Designing a minibinder against a Thiothrix ProQ/FinO protein

The target is a ProQ/FinO family protein from an unclassified Thiothrix, or possibly one domain of it. The site is a largely helical surface, rich in arginine and lysine, with an adjoining loop.

Target sequence: MRYTFCMDKKRPILTLKRTRTSDTPVTVPVAEPSVEATTAKQEASRLSDQASCQLAEWLGEHSAVWRDFLPLRIGVIEDVYALLAVHGVQERWSKRVIHKTLRWHTSRTRYWERLMQGGVRFGLDGQVSGMVTARQRHTARQAMRGRQHWL

Starting binder, 80 residues: QLNFGNLSPEEWEKYFKIFREMYEELLKSGDDDGKPISEKKLRKYFEYFVESFEDNGSESFLDLFWHFIPYIEALDNEEE

This is the structural model for those sequences.
């Protein structure tokens, strides 16, 4: 089963479309980024999103725990680094991309639903490592409730 | 709603205080018995939280906080 949901995910970034009044000229002169700087930032964000999608897919191919959205052990980012190192690709993705990929994965409703079920947590290698506590199940319920508020 | 892109030091501290209160309240809801989080670690978490908010933008501070917790569990770092 492939991790192919990156582009279909409801992205809060898209709802960021602003449209915000902060784009209007205002009472105080403020140094605005140049058009070139704004375009470069947009391109960098697009490239990091693309890289994060690639990493998420890669992790799903190399870890059933990741692929199946099982509860991840506390501090699992260390397993991500270890897995990348074992496969000799530790330089392929930056720290920023790795952090964004984890944030995306742990922000999926499928992951929150698995946390709400409770039970044991897993390292990326499949070893049991810790449990989902009652507080952690509560936080997952609160995350689900907030997202359902928009439905 | 909130825009963290250009916070003054006073605004940064204001929002950090809100974040700290919410996180400390969360810790009280567990029975973890006194492993308090250091201010250094809490400020590091707040930096990650701000980065998450900039990516998500339109979510409320409270909603982003709840979405952030499973992410921070994946990052949990034993360093002070």
């Amino acid at each position: 089963m492939r991790y192919t949901f990156c582009m279909d995910k409801k992205r809060p970034i898209l709802t960021l479309k602003r449209t915000r009044t902060s784009d209007t000229p205002v009472t105080v002169p403020v140094a605005e980024p140049s058009v070139e700087a704004t375009t470069a930032k947009q391109e960098a964000s697009r490239l990091s999103d693309q890289a994060s999608c690639q990493l998420a897919e890669w992790l799903g191919e190399h870890s059933a725990v990741w692929r199946d959205f099982l509860p991840l052990r506390i501090g699992v980012i260390e397993d991500v680094y270890a897995l990348l190192a074992v496969h000799g690709v530790q330089e392929r993705w930056s720290k920023r991309v790795i952090h964004k990929t984890l944030r995306w994965h742990t922000s999926r409703t499928r992951y929150w639903e698995r946390l709400m079920q409770g039970g044991v947590r897993f390292g990326l290698d499949g070893q049991v490592s810790g449990m989902v506590t009652a507080r952690q199940r509560h936080t997952a319920r609160q995350a689900m409730r907030g997202r359902q508020h928009w439905l | 709603q909130l825009n963290f892109g250009n916070l003054s030091p006073e605004e940064w501290e204001k929002y950090f205080k809100i974040f700290r209160e919410m996180y400390e309240e969360l810790l009280k809801s567990g029975d973890d018995d006194g492993k308090p989080i250091s201010e250094k670690k809490l400020r590091k978490y707040f930096e990650y939280f701000v980065e998450s908010f900039e990516d998500n933008g339109s979510e409320s501070f409270l909603d982003l906080f709840w979405h952030f917790i499973p992410y921070i569990e994946a990052l949990d770092n034993e360093e002070e």

All structures and outcomes here are computed, with effects judged by comparing predicted interfaces, and nothing is measured. Each mutant is built on the best design so far, called the parent sequence, and mutations are always in the binder.

1. P70->S/E73->L. In binder helix 3, P70 rests against target W112 and L115. E73 touches target I74 and Q136, forms a salt bridge with R121 and hydrogen-bonds backbone to backbone with G75. Computed binding goes down sharply, and the model cannot place the binder reliably. Losing both a nonpolar ring and a charge pair may be responsible.

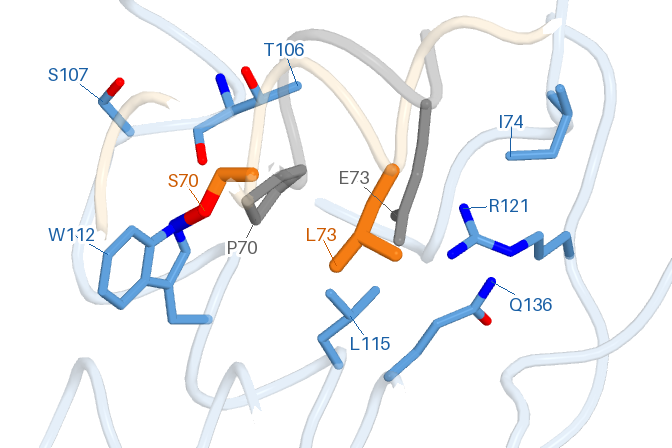
P70->S and E73->L near target I74, W112, L115 and R121, with old side chains gray, new ones orange and target residues blue. Each close-up shows one of several predicted models, with close polar atoms joined by dashes; some don't hold up in repeat predictions, and the text doesn't count them.

2. F49->Y. F49, in helix 2, has no consistent contact with the target. The modelled interaction gets much stronger, and this mutant becomes the parent sequence. Y49 lies against target R103, while binder D55 gives up its salt bridge there. Binder D33 gains target T133, and binder Y48 gains target K95. The added hydroxyl plausibly suits the ring to a polar, arginine-lined surface.

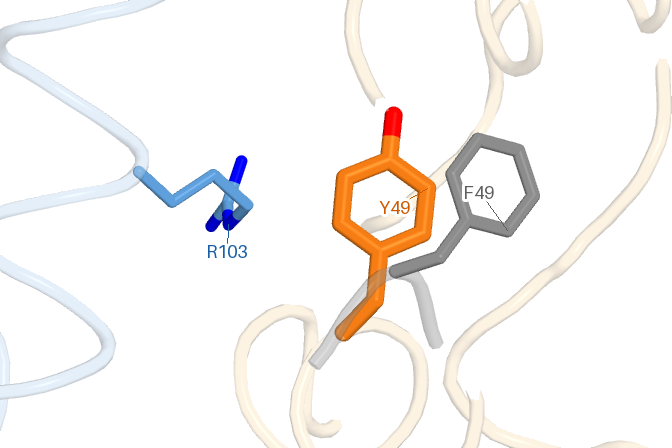
F49->Y beside target R103, with the old binder laid onto the new pose.

3. G30->F. Loop residue G30 only grazes target R135. The mutant scores far below the parent sequence. F30 meets target A134, R135 and H138, but the binder shifts and loses the contacts with T133 and K95. A rigid aromatic ring here seems to add local contact at the expense of the overall fit.

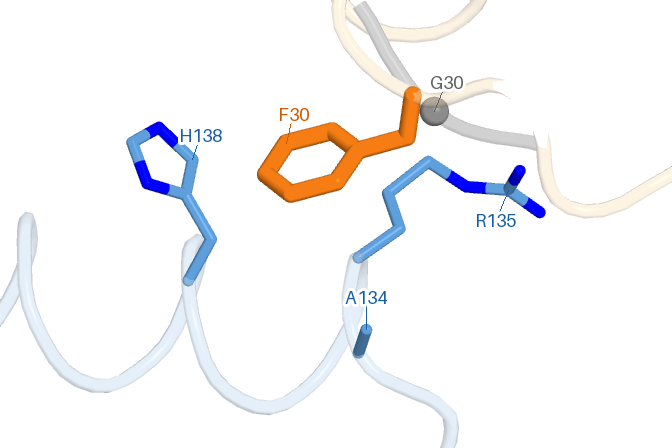
G30->F with target A134, R135 and H138.

4. D31->S/E51->Q. Loop residue D31 is in marginal contact with target R135, as is E51 of helix 2 with R96. The pair is predicted to destabilize the complex greatly. Both replacements stay marginal, and the binder moves. Removing two negative charges may weaken attraction to this basic surface even without close contacts.

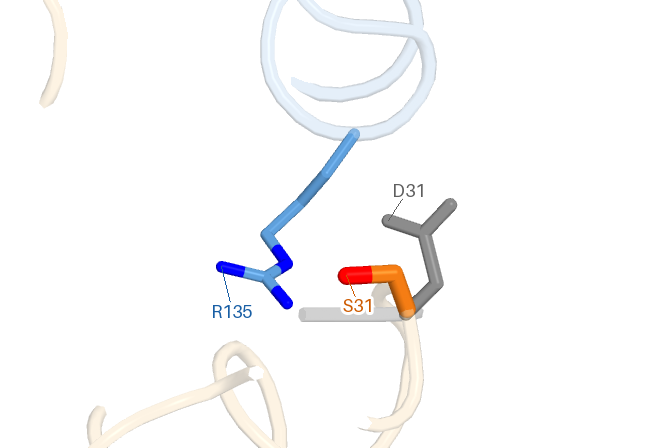
D31->S near target R135.

5. Y48->F/Y71->L. Y48 in helix 2 hydrogen-bonds to target K95 and leans on H99. Y71 in helix 3 hydrogen-bonds to H99 and touches L102 and R103. The mutant underperforms in silico by a wide margin. F48 keeps H99 and L71 keeps L102 and R103, but both hydrogen bonds vanish and the pose changes. The cost could come from a lost hydroxyl or the lost ring at 71.

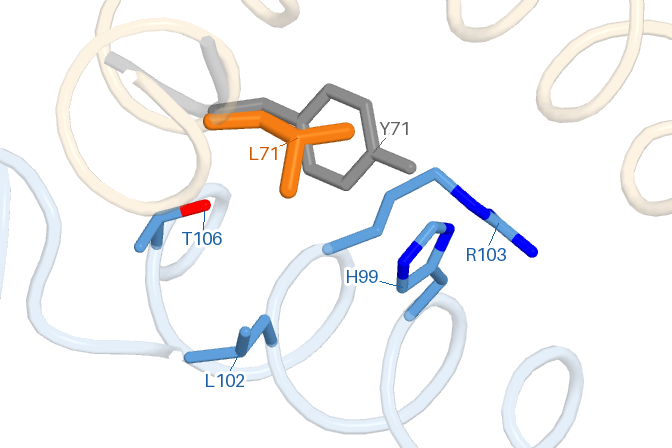
Y71->L among target H99, L102, R103 and T106.

6. L26->R/E78->D. L26 in helix 1 sits against target R135, while E78, in the tail, makes no lasting contact. The modelled interaction gets much weaker. D78 remains free, and R26 hydrogen-bonds to R135 and T139, but the binder shifts and its D33 loses the R135 salt bridge. A positive charge beside that arginine is the likelier problem.

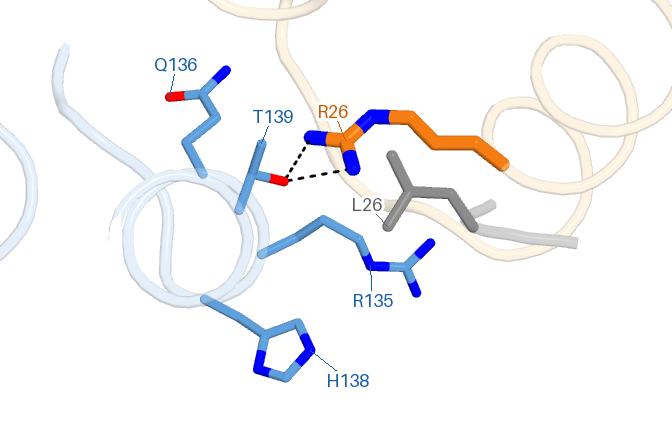
L26->R near target R135, Q136, H138 and T139.

7. L27->I/D55->Q. L27 in helix 1 brushes target R135, and loop residue D55 contacts K41. Computed binding falls steeply, with no dependable placement of the binder. These modest contacts do not explain so large a loss, though one less acid or a beta-branched residue in a helix could contribute.

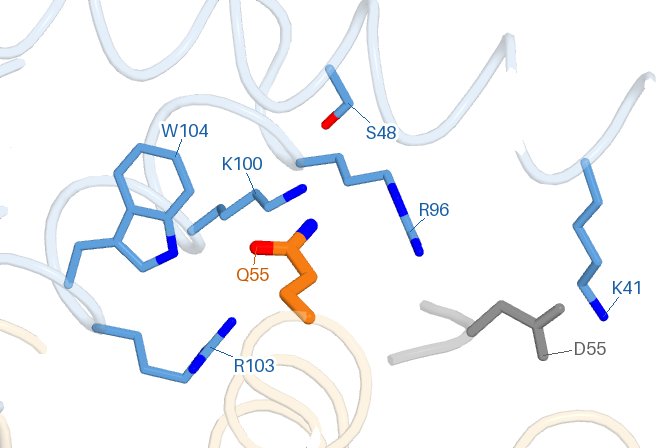
D55->Q near target K41, R96, K100 and R103, with the mutant laid onto the earlier design's pose.

8. N6->W/G30->E. These loop residues lie at the fringes of target K41 and R135, respectively. The mutant scores about level with the parent sequence, which is retained. W6 rests on K41 and E30 reaches R135 and H138, while binder D33 loses its salt bridge. Gains and losses may cancel, and position 30 evidently can accept a side chain.

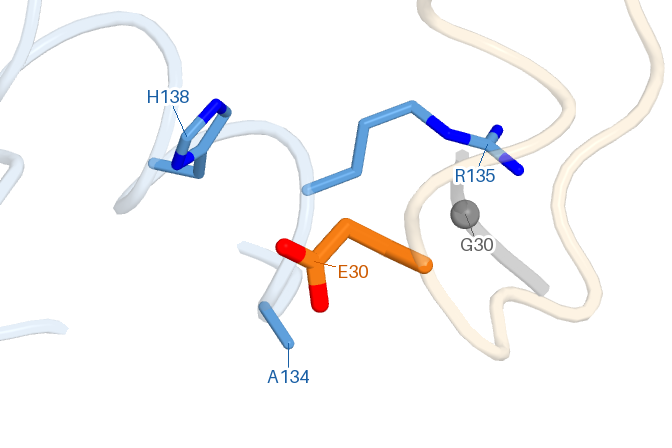
G30->E with target A134, R135 and H138.

9. N56->T/W66->Y. Loop residue N56 skims target S45 and D49, and W66 in helix 3 covers T139, Q142 and A143. The modelled interaction gets weaker. T56 makes no steady contact, while Y66 keeps all three partners. Its smaller ring may cover them less well, although the two mutations cannot be separated.

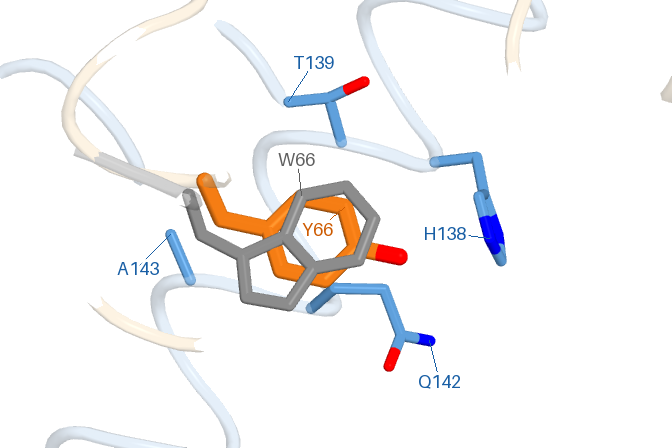
W66->Y against target H138, T139, Q142 and A143.

10. L26->Y/D33->E. L26 touches target R135, and loop residue D33 forms a salt bridge with R135 and a hydrogen bond with T133. The mutant underperforms in silico. Y26 hydrogen-bonds to R135 and T139, but E33 disengages and the binder shifts. As in mutant 6, a larger polar residue at 26 adds hydrogen bonds that apparently fail to offset the lost salt bridge.

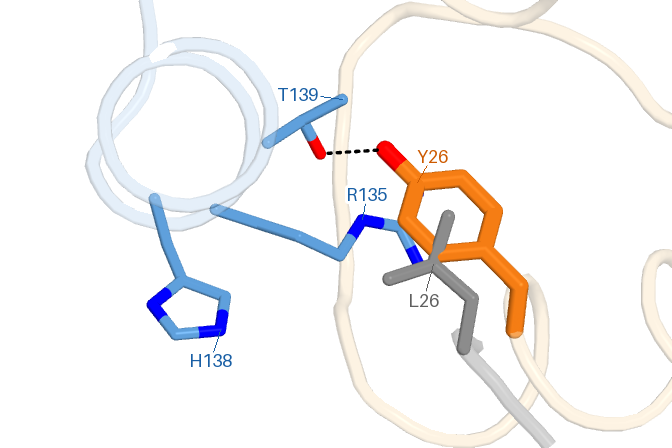
L26->Y near target R135, H138 and T139.

11. Y49->F/H67->Q. Y49 lies on target R103, and H67 in helix 3 touches W112 and A143. Computed binding goes down. Q67 keeps W112 and gains a hydrogen bond to R147, but F49 leaves R103 and the pose moves. Undoing the mutation from mutant 2 probably explains the drop, leaving the effect of Q67 uncertain.

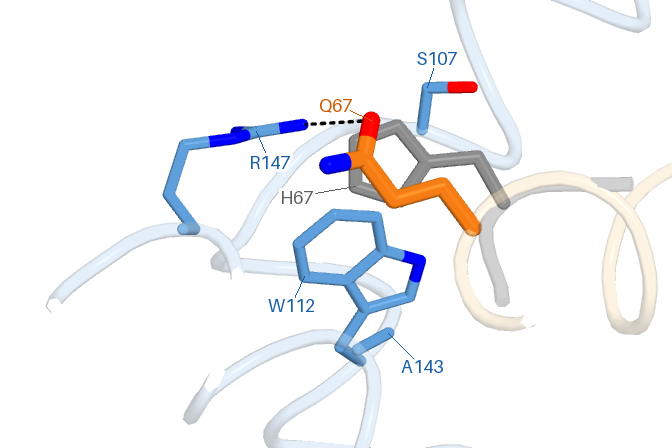
H67->Q among target S107, W112, A143 and R147.

12. E73->R. E73 pairs with target R121, touches I74 and Q136, and bonds to the G75 backbone. The mutation is predicted to destabilize the complex severely. R73 keeps G75 and Q136 but puts a positive charge beside R121, and the binder shifts. Attraction has presumably turned into repulsion.

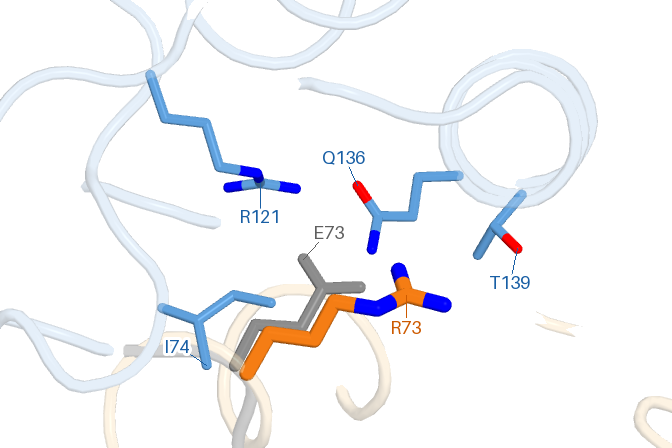
E73->R near target I74, R121, Q136 and T139.

13. Y49->L/F53->L. Y49 and the nearby loop residue F53 both rest against target R103. The mutant scores far below the parent sequence, and no trustworthy pose emerges. Aromatic faces can interact favorably with arginine in a way leucine cannot, so removing both rings may leave R103 without a seat.

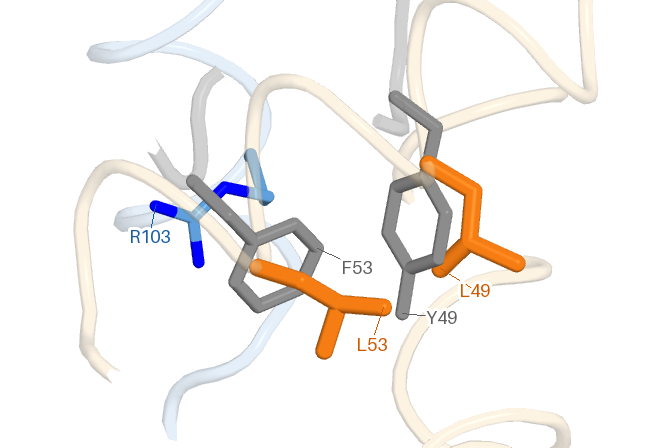
Y49->L and F53->L around target R103, with the mutant laid onto the earlier design's pose.

14. E73->Y. The glutamate replaced here contacts target I74, G75, R121 and Q136. The modelled interaction gets far weaker. Y73 preserves the G75 backbone bond and the Q136 contact, but loses I74 and the R121 salt bridge. Since a neutral replacement also fares poorly, the acid itself appears to matter, beyond simply avoiding repulsion.

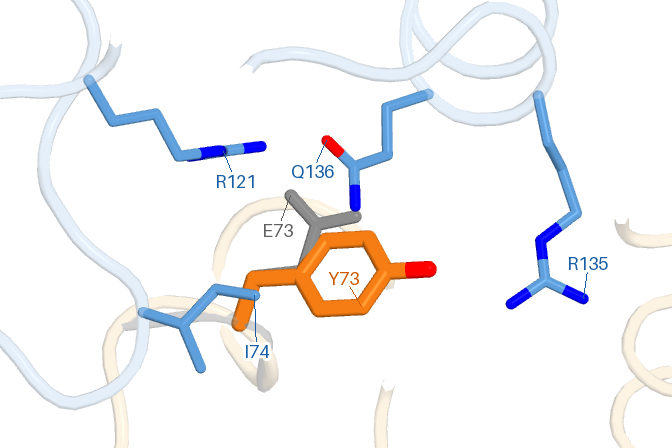
E73->Y near target I74, R121, R135 and Q136.

15. S52->E/W66->H. S52 in helix 2 touches target K100 and hydrogen-bonds to R103, while W66 spans T139, Q142 and A143. Computed binding goes down heavily. E52 forms a salt bridge with R103, but binder Y49 loses that arginine, H66 loses T139 and the pose shifts. Crowding at R103, the smaller ring at 66, or both may be at fault.

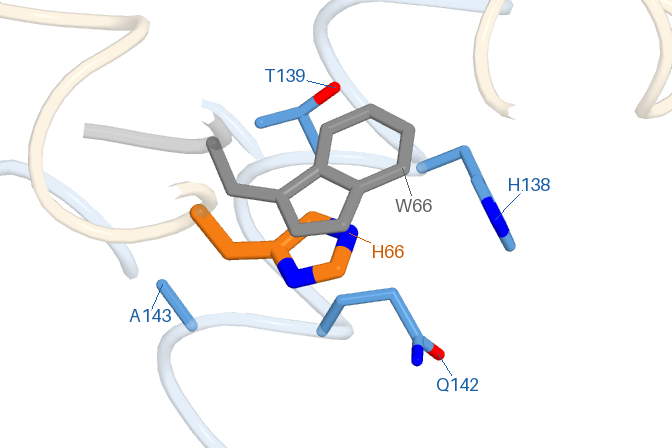
W66->H against target H138, T139, Q142 and A143.

16. G34->E/E54->D. Both sit in loops. G34 has no regular partner, whereas E54 forms salt bridges with target R96 and K100, hydrogen-bonds to S48, touches S45 and lies near the like-charged D49. The mutant outperforms in silico and becomes the parent sequence. D54 keeps the salt bridges and the S48 bond. E34 and binder E73 now pair with target R135 in place of binder D33. Better charge pairing there is a plausible cause, though the shorter acid at 54 may also help.

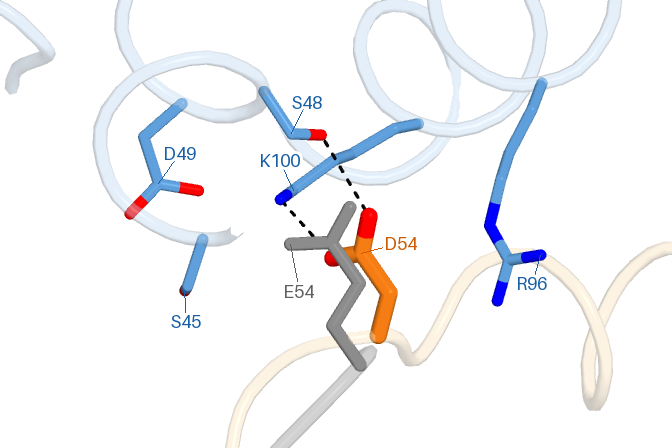
E54->D among target S45, S48, D49, R96 and K100.

17. L27->M/Y71->F. L27 has only glancing contact with target R135, and Y71 hydrogen-bonds to H99 and touches L102 and R103. The pair is predicted to stabilize the complex, and both mutations are carried forward. M27 remains peripheral, while F71 nestles against H99 and R103. Binder P70 gains target T106, and binder E34 hydrogen-bonds to target Q136. The hydroxyl at 71 looks dispensable, and the ring may settle better without it, but neither mutation is tested alone.

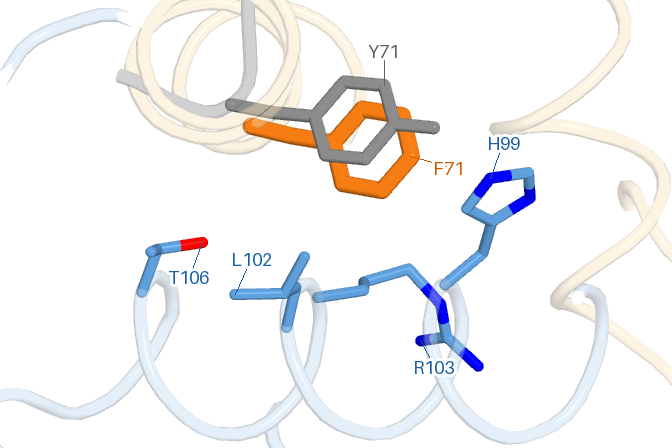
Y71->F among target H99, L102, R103 and T106.

18. F53->M/D63->N. F53 leans on target R103, and D63 in helix 3 just reaches G146 and R147. Computed binding is essentially unchanged, so the parent sequence stays. M53 maintains the R103 contact, and N63 hydrogen-bonds to the G146 backbone. Position 53 seems not to need a ring, at least with Y49 present.

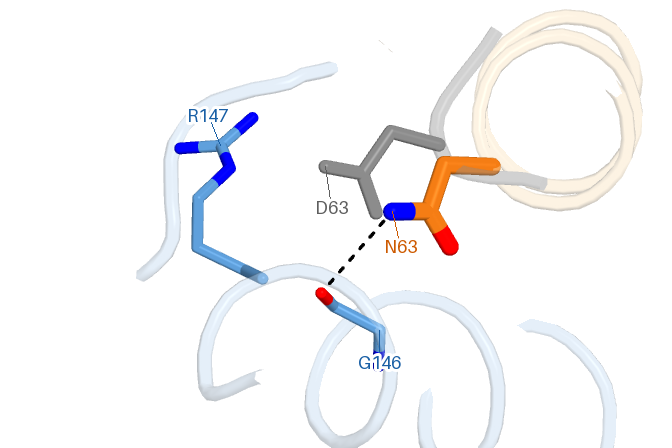
D63->N near target G146 and R147.

19. D76->Y. D76, in the loop after helix 3, hydrogen-bonds backbone to backbone with target G75. The mutant scores on a par with the parent sequence and is not kept. Y76 trades that bond for contact with target I74, apparently an even exchange.

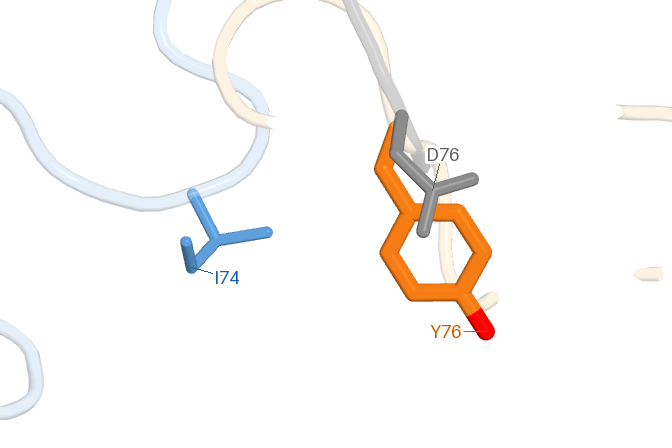
D76->Y beside target I74.

The best design is mutant 17, carrying L27->M/G34->E/F49->Y/E54->D/Y71->F. It scores far above the starting binder, and its predicted interface is confident.

Final sequence: QLNFGNLSPEEWEKYFKIFREMYEELMKSGDDDEKPISEKKLRKYFEYYVESFDDNGSESFLDLFWHFIPFIEALDNEEE

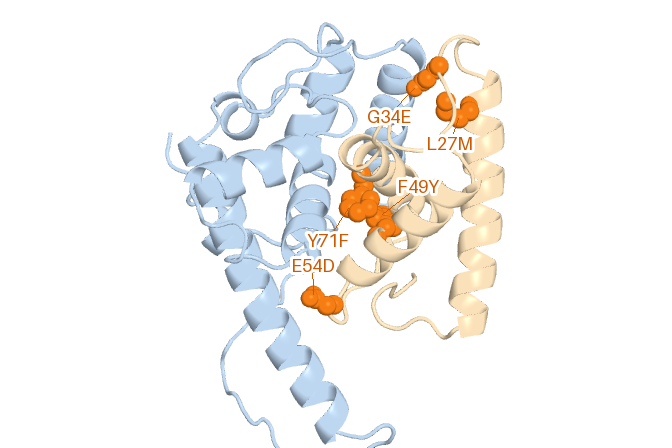
The final complex, with the target pale blue, the binder pale orange and side chains that differ from the start as orange spheres.

Against this target, the predictions favor well-placed acids and aromatic rings. The clearest preferences, both from single mutations, are tyrosine at binder position 49 against target R103 and glutamate at 73 against target R121. The favored design also has an acid at 34 for target R135, and one at 54 for R96 and K100. Its backbone at 73, 74 and 76 hydrogen-bonds to the target's G75 to I77 stretch.

Paired mutations give more tentative support to binder F71 against target H99 and R103, a small polar residue at 52, leucine at 26 and a large ring at 66 over target T139, Q142 and A143. Binder positions 53, 63 and 76 tolerate the substitutions tried.

The predictions disfavor positive charge near target R121 or R135, stripping acids from the binder, phenylalanine at 30, and removing both rings at 49 and 53. Added local contacts offer little predicted benefit when they come with a shift that breaks others.